Student: The target is L-dopachrome isomerase from Gammaproteobacteria: MPYLKIQTNLPHDDNTRQNFLKKASAAVASELGKPESYVMVAFDPVIPMMFAGKDAPCAFMELKSIGLPESKTTALSKSLCNLIESELGIPSARSYIEFSDAPRAMWGWDRKTF

The starting antibody Fv is: VH: QVQLVQSGAEVKKPGSSVKVSCKASGGTSIDNIISWVRQAPGQGLEWMGWIVIPFGDTNYAQKFQGRVIITADESSNTAYMELNSLKSEDTAVYYCAKPPDDLDDDDDDFYFLILNIWGQGTMVTVSS VL: DIVLTQTPLSLPVSLGDQASISCRSSQSILGLGGNNNLHWYLQKPGQSPKLLIYKASNRASGVPDRFSGSGSGTDFTLKISRVEAEDLGVYFCSQPDPQQRLTFGAGTKLELK

Modelled complex:
């Protein structure tokens, strides 16, 4: 049950954000080996951000999932960074990703847990 | 242990439709995924598609797109495969199958396409 | 779509022989940890298919150790060290594609000479 959230200081039009969300959803499903039916992706509103003392374009991403092993994070980082650079124009060198693995009991859905 | 029990054999005429059922029992997971696979007499296995229960989302093999409809009834824990516009070459045994319920096997990717549990098969004969 | 090519299509053996079955994929599908997503099934006459090997080399529960799988990338092999009568049947390989669909090979029939 993956959840990807993106924060950035670089504004984009709605069409660019929607296209990125579609591609990110498919990429997360493929890279985690999960049905895309389980994937939620969200794009936060543009916010002020500073990285390395500079306000140049940057991003912070969070990928949370049931069953997100450390062995997958390097490939996920590569895939997500490539996507954010190609689709959003945000340099991969100015992008952080936090990965979080959750137990099934800590993931709620439809008034119950997994 | 999970078991998959399928509906009985069917004889159909060309141009009609068939709907095969597959009931899962013995599991407690709410993330069940059921695949449908067919086998014509003397031939190999053909994957037709899967459904994600309880979400109802489907993925079909390109060959069957537009003719196959896979559905589920979560309340009865039953998946269905409907094949429309039947032809004689649709004569086959139809199987439902599912991945293992155990998710602790080393953080598996694509685990839902490892078909560990199979139904007994349903013979569908299409003849005039 | 991925194409899986099995060779041979028919493999006549005597009981006690070593058997080797090949599966070649048109596209490599590796998991993020480098795991191969190639699986092997046995279908005995009149029965449903049964999982033998998953992710190229892992034996499914209850599968005897005379079965072994190997290979990586696009080239995979199933070996049976000493064929027994209950090993006769048709062997299928399978692999997912990037759109999370599944493909089977055409099968290899293991039969007595």
């Amino acid at each position: 049950m993956p959840y990807l959230k993106i924060q950035t200081n670089l504004p984009h039009d709605d069409n660019t954000r929607q296209n990125f969300l579609k591609k990110a959803s498919a990429a997360v499903a493929s890279e985690l080996g999960k049905p895309e039916s389980y994937v939620m992706v969200a794009f936060d509103p543009v916010i002020p951000m500073m990285f390395a003392g500079k306000d140049a374009p940057c991003a912070f991403m969070e990928l949370k999932s049931i069953g997100l092993p450390e062995s997958k994070t390097t490939a996920l980082s590569k895939s997500l960074c490539n996507l954010i650079e190609s689709e959003l124009g945000i340099p991969s060198a100015r992008s952080y990703i936090e990965f979080s693995d959750a137990p099934r009991a800590m993931w709620g859905w439809d008034r119950k847990t997994f | 242990q999970v078991q998959l029990v399928q509906s009985g054999a069917e004889v159909k005429k060309p141009g009609s439709s068939v709907k095969v059922s597959c009931k899962a029992s013995g599991g407690t997971s709410i993330d069940n995924i059921i695949s449908w696979v067919r086998q014509a007499p003397g031939q190999g296995l053909e994957w037709m598609g899967w459904i994600v229960i309880p979400f109802g989302d489907t993925n079909y093999a390109q060959k069957f797109q537009g003719r196959v409809i896979i559905t589920a009834d979560e309340s009865s824990n039953t998946a269905y495969m409907e094949l429309n516009s039947l032809k004689s070459e649709d004569t086959a045994v139809y199987y439902c199958a599912k991945p293992p319920d155990d998710l602790d096997d080393d953080d598996d990717d694509f685990y839902f396409l490892i078909l560990n549990i199979w139904g007994q098969g349903t013979m569908v004969t299409v003849s005039s | 779509d991925i194409v899986l090519t099995q060779t041979p299509l028919s493999l006549p053996v005597s009981l006690g022989d070593q058997a080797s079955i090949s599966c070649r994929s048109s596209q490599s599908i590796l998991g993020l940890g480098g795991n191969n997503n190639l699986h092997w099934y046995l279908q005995k006459p009149g029965q449903s298919p049964k999982l033998l090997i998953y992710k190229a080399s892992n034996r499914a529960s209850g599968v005897p150790d005379r079965f072994s799988g190997s290979g990586s990338g696009t080239d995979f092999t199933l070996k049976i060290s000493r064929v027994e009568a209950e090993d006769l049947g048709v062997y299928f390989c399978s692999q997912p594609d990037p759109q999370q669909r599944l493909t089977f090979g055409a099968g290899t029939k293991l039969e007595l000479k």

Tutor: Every structure and every effect on binding here is computed, not measured in an experiment.

Student: With each chain numbered sequentially, does the heavy-chain D57L variant still hold onto the target as well as before?

Tutor: Heavy-chain Asp57, in CDR-H2, touches and hydrogen-bonds to target Ser37. The variant is predicted to hold on less well. No reliable pose emerges, but leucine's inability to form that bond may contribute.

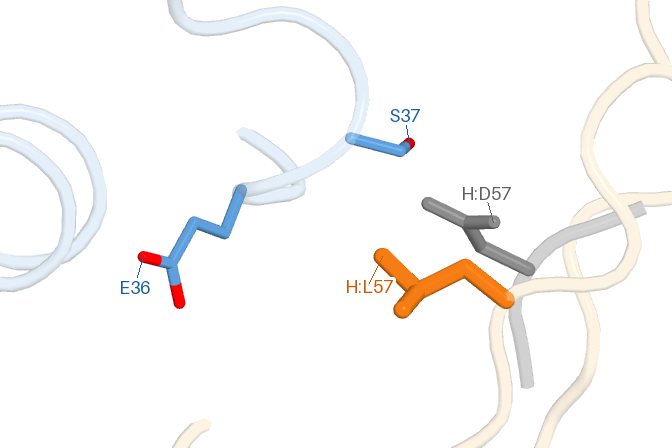
Heavy-chain D57L near target Glu36 and Ser37, with the old side chain gray, the new one orange and target residues blue. Each close-up shows one of several predicted models, with close polar atoms joined by dashes; the text counts only contacts that most of the models share.

Student: After heavy-chain D31W, how well does the antibody bind?

Tutor: In CDR-H1, Asp31 makes a salt bridge with target Arg104 and a backbone hydrogen bond to target Tyr38. Predicted binding is weaker. The pose is uncertain, though tryptophan may be too bulky here.

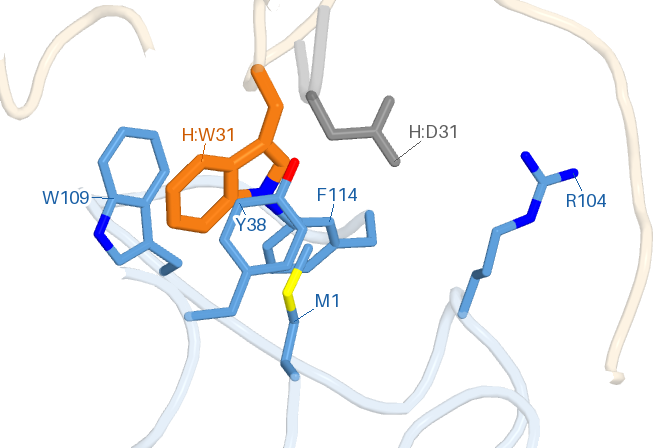
Heavy-chain D31W with target Tyr38, Arg104, Trp109 and Phe114.

Student: What does heavy-chain I33L do to the strength of the complex?

Tutor: Ile33 of CDR-H1 rests on target Pro35. The model shows no notable change in strength, so the parent stays. Leucine only grazes that proline and some other CDR-H1 contacts go, but light-chain Gln100 now meets the proline, perhaps compensating.

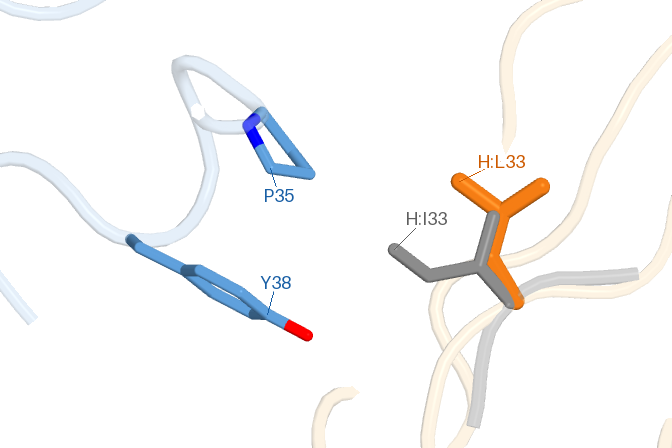
Heavy-chain I33L beside target Pro35 and Tyr38.

Student: Does the heavy-chain I30L variant hold on as well as the parent?

Tutor: Ile30, also in CDR-H1, nestles against target Trp109, Lys112 and Phe114. With leucine, the predicted hold is weaker, and no dependable pose is found. Both side chains are equally large and hydrophobic, so isoleucine's branching probably matters.

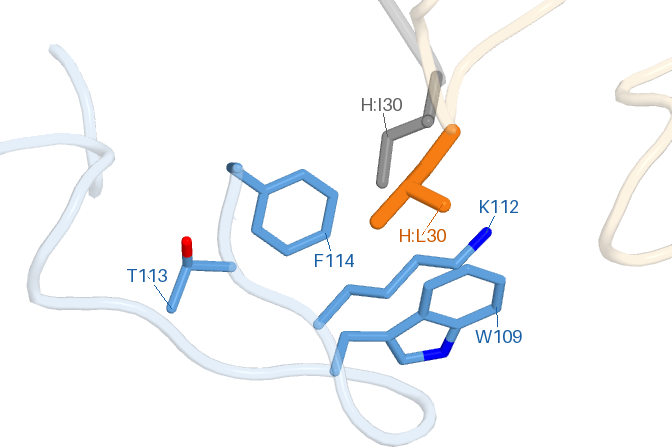
Heavy-chain I30L with target Trp109, Lys112 and Phe114.

Student: How well does it bind after light-chain P98K?

Tutor: Pro98 of CDR-L3 has no lasting contact with the target. Binding is expected to stay about the same, and the parent is kept. Lysine finds no stable partner either, which may be why.

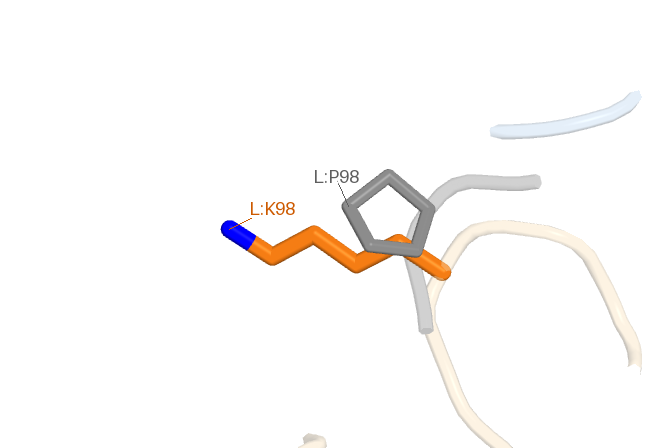
Light-chain P98K, with no target residue near enough to draw.

Student: What does heavy-chain V52L do to the complex?

Tutor: Val52 of CDR-H2 lies against target Ser37 and Tyr38. Nothing notable happens to predicted strength, so valine stays. Leucine keeps only the tyrosine contact, suggesting that extra hydrophobic bulk offers little here.

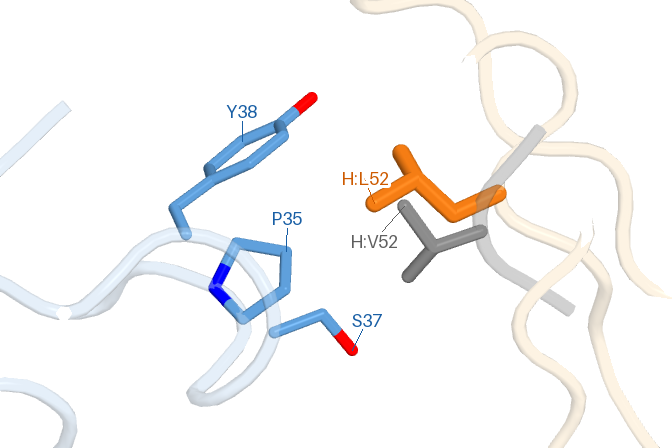
Heavy-chain V52L near target Pro35, Ser37 and Tyr38.

Student: Does the heavy-chain D107Y variant still hold on as well?

Tutor: Asp107 of CDR-H3 just brushes target Pro69 and Lys72. The variant is predicted to hold on even better and becomes the parent. Tyrosine lies against target Gly67, Leu68 and Pro69 and hydrogen-bonds to target Asp101. Its ring probably covers surface that aspartate leaves bare, outweighing losses such as the heavy-chain Asp57 hydrogen bond.

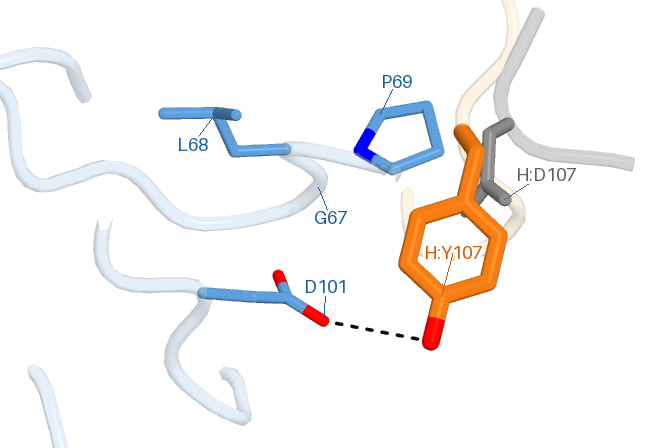
Heavy-chain D107Y with target Gly67, Leu68, Pro69 and Asp101.

Student: After heavy-chain D108N, how well does it bind?

Tutor: Asp108, next along CDR-H3, has no consistent target partner. Predicted binding is about as before, so the parent stands. Asparagine hydrogen-bonds to the backbone of target Gly67, but contacts with target Pro35 and Pro69 are lost elsewhere, possibly cancelling the gain.

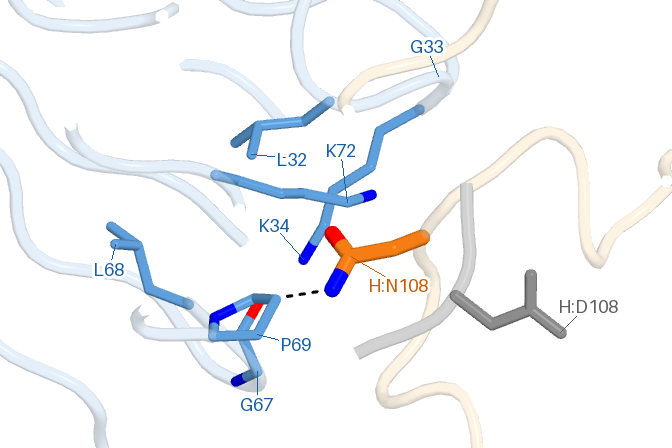
Heavy-chain D108N near target Lys34, Gly67 and Pro69.

Student: What does heavy-chain V52N do to the strength of the complex?

Tutor: In this parent, the valine touches target Pro35 and Tyr38. Computed strength hardly moves, and the mutation is set aside. Asparagine hydrogen-bonds to target Ser37 and Tyr38, which may only repay the cost of taking its amide out of water.

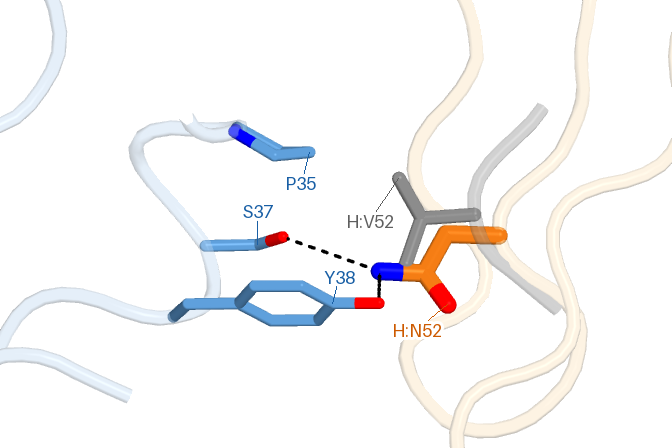
Heavy-chain V52N beside target Pro35, Ser37 and Tyr38.

Student: Does a variant with heavy-chain D31E and F55W hold on as well as before?

Tutor: Heavy-chain Asp31 now hydrogen-bonds to target Tyr38, touches target Phe114 and pairs with target Arg104. Phe55 of CDR-H2 meets target Ser37, Tyr38 and Trp109. The variant is predicted to hold on less well. Glutamate keeps the salt bridge but loses the hydrogen bond, while tryptophan also reaches target Phe114. The larger side chains may crowd this patch, though neither can be blamed alone.

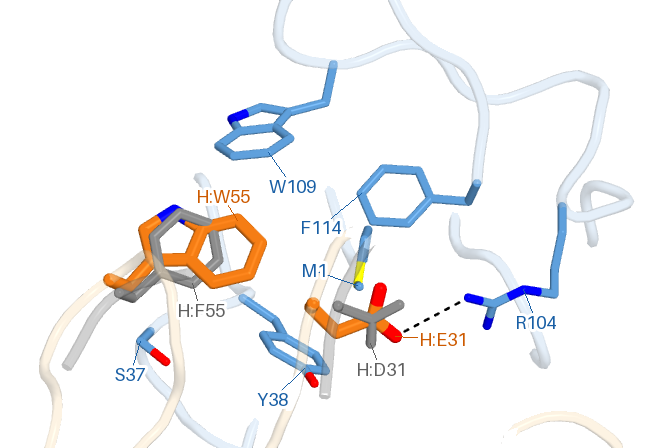
Heavy-chain D31E and F55W with target Tyr38, Arg104, Trp109 and Phe114.

Student: How well does it bind with heavy-chain V52N and D108N together?

Tutor: The parent's valine touches target Pro35 and Tyr38, while its aspartate lacks a regular partner. Predicted binding improves, making this the parent. Heavy-chain Asn52 hydrogen-bonds to target Ser37, and heavy-chain Asn108 to target Lys34 and the Gly67 backbone. Neither mutation helps notably alone, so the two amides may jointly settle the loops against the target.

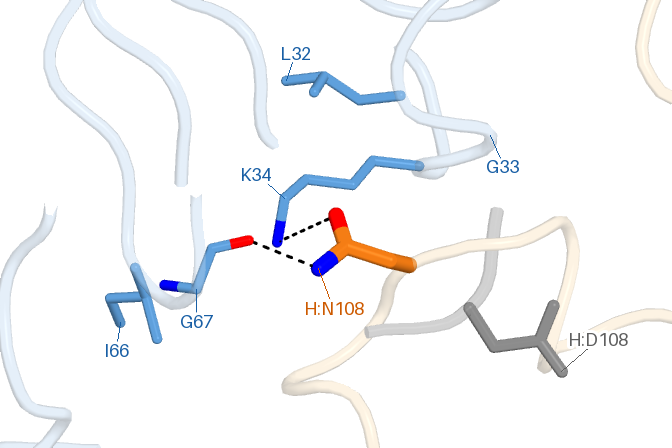
Heavy-chain D108N near target Lys34, Ile66 and Gly67, with the old binder laid onto the new pose.

Student: What does heavy-chain D106I do to the complex?

Tutor: Asp106 of CDR-H3 forms a salt bridge with target Arg104, touches target Ile66 and Gly67, and bonds through its backbone to target Lys34. The mutation weakens the modelled complex. Isoleucine touches target Ile66 and Arg104 but cannot pair with the charge, and two hydrogen bonds to target Lys34 disappear. Those polar losses are the likely cause.

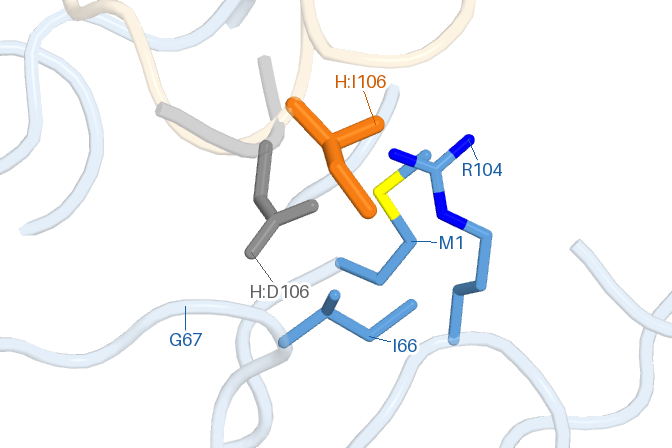
Heavy-chain D106I with target Ile66, Gly67 and Arg104.

Student: Does the heavy-chain D109S variant keep the parent's hold?

Tutor: Asp109 of CDR-H3 hydrogen-bonds, backbone to backbone, with target Leu32 and Gly33. The predicted hold is weaker. Serine scarcely reaches those residues, so aspartate may help shape the loop for these bonds.

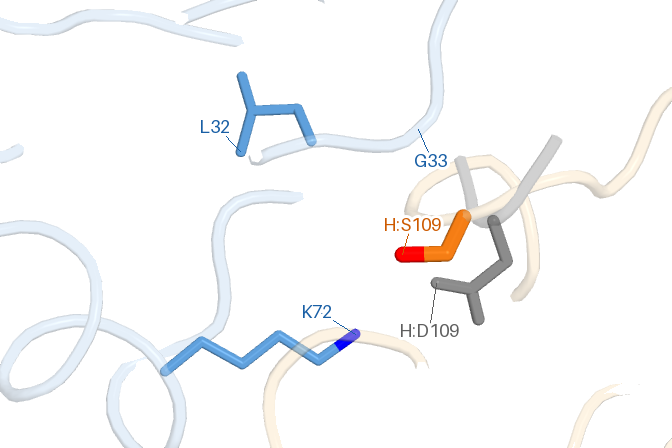
Heavy-chain D109S near target Leu32, Gly33 and Lys72.

Student: After heavy-chain F55T, how well does it bind?

Tutor: The phenylalanine leans on target Ser37, Tyr38 and Trp109. Binding is predicted to be better, and this variant becomes the parent. Threonine retains only the tryptophan contact, so the contacts don't explain the gain. A smaller side chain may simply fit more easily.

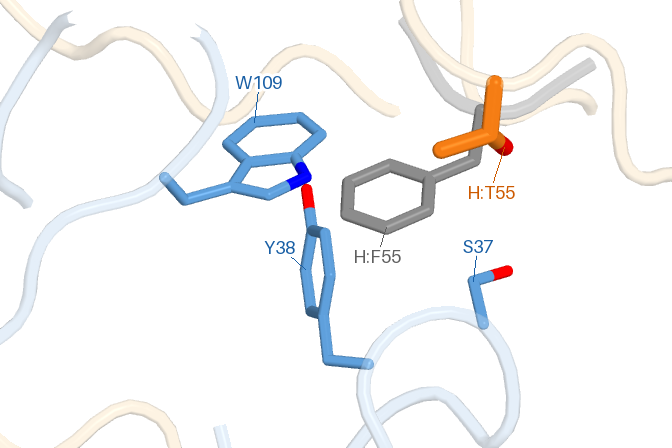
Heavy-chain F55T beside target Ser37, Tyr38 and Trp109.

Student: What do heavy-chain D31H and P54A together do to the complex?

Tutor: Heavy-chain Asp31 touches and hydrogen-bonds to target Tyr38, and Pro54 of CDR-H2 rests on target Trp109. The pair is predicted to weaken the complex. Alanine still reaches the tryptophan, whereas histidine makes no persistent contact. That hints at D31H, but losing proline's rigidity could also matter.

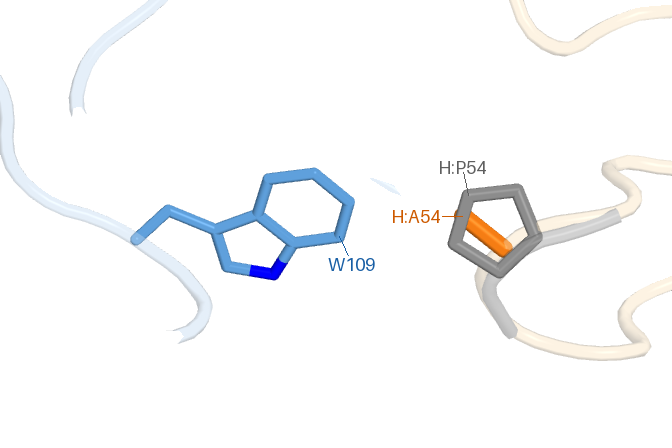
Heavy-chain P54A beside target Trp109.

Student: Which design comes out best overall?

Tutor: The one carrying heavy-chain V52N, F55T, D107Y and D108N. It is predicted to bind far better than the start, with moderate confidence in its modelled interface.

Its sequence is: VH: QVQLVQSGAEVKKPGSSVKVSCKASGGTSIDNIISWVRQAPGQGLEWMGWINIPTGDTNYAQKFQGRVIITADESSNTAYMELNSLKSEDTAVYYCAKPPDDLDDDYNDFYFLILNIWGQGTMVTVSS VL: DIVLTQTPLSLPVSLGDQASISCRSSQSILGLGGNNNLHWYLQKPGQSPKLLIYKASNRASGVPDRFSGSGSGTDFTLKISRVEAEDLGVYFCSQPDPQQRLTFGAGTKLELK

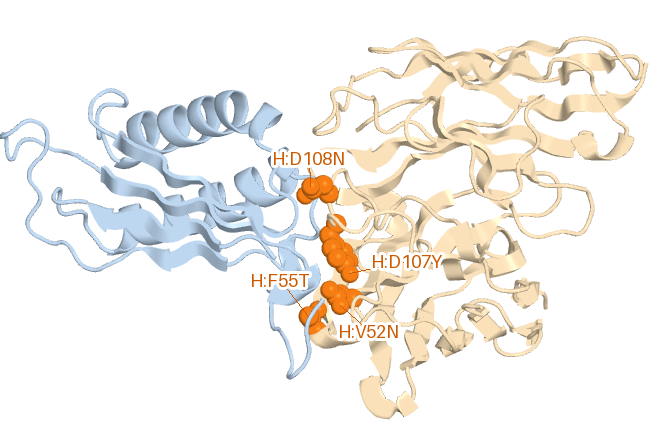
The whole final complex, with the target pale blue, the binder pale orange and side chains that differ from the start as orange spheres.

Student: What does this target want from a binder?

Tutor: The predictions favor a CDR-H3 that combines an aromatic ring with well-placed polar groups. Heavy-chain Tyr107 ends up against target Met1, Arg104 and Phe114, while heavy-chain Asp106, Asn108 and Asp109 engage target Leu32 to Lys34 and Gly67. Heavy-chain Asn108 helps when paired with Asn52.

Around target Ser37, Tyr38 and Trp109, they favor compact heavy-chain residues: isoleucine at 30, aspartate at 31 and 57, and threonine at 55. They argue against tryptophan at heavy-chain 31, enlarging 31 and 55 together, leucine at 30 or 57, isoleucine at 106 and serine at 109.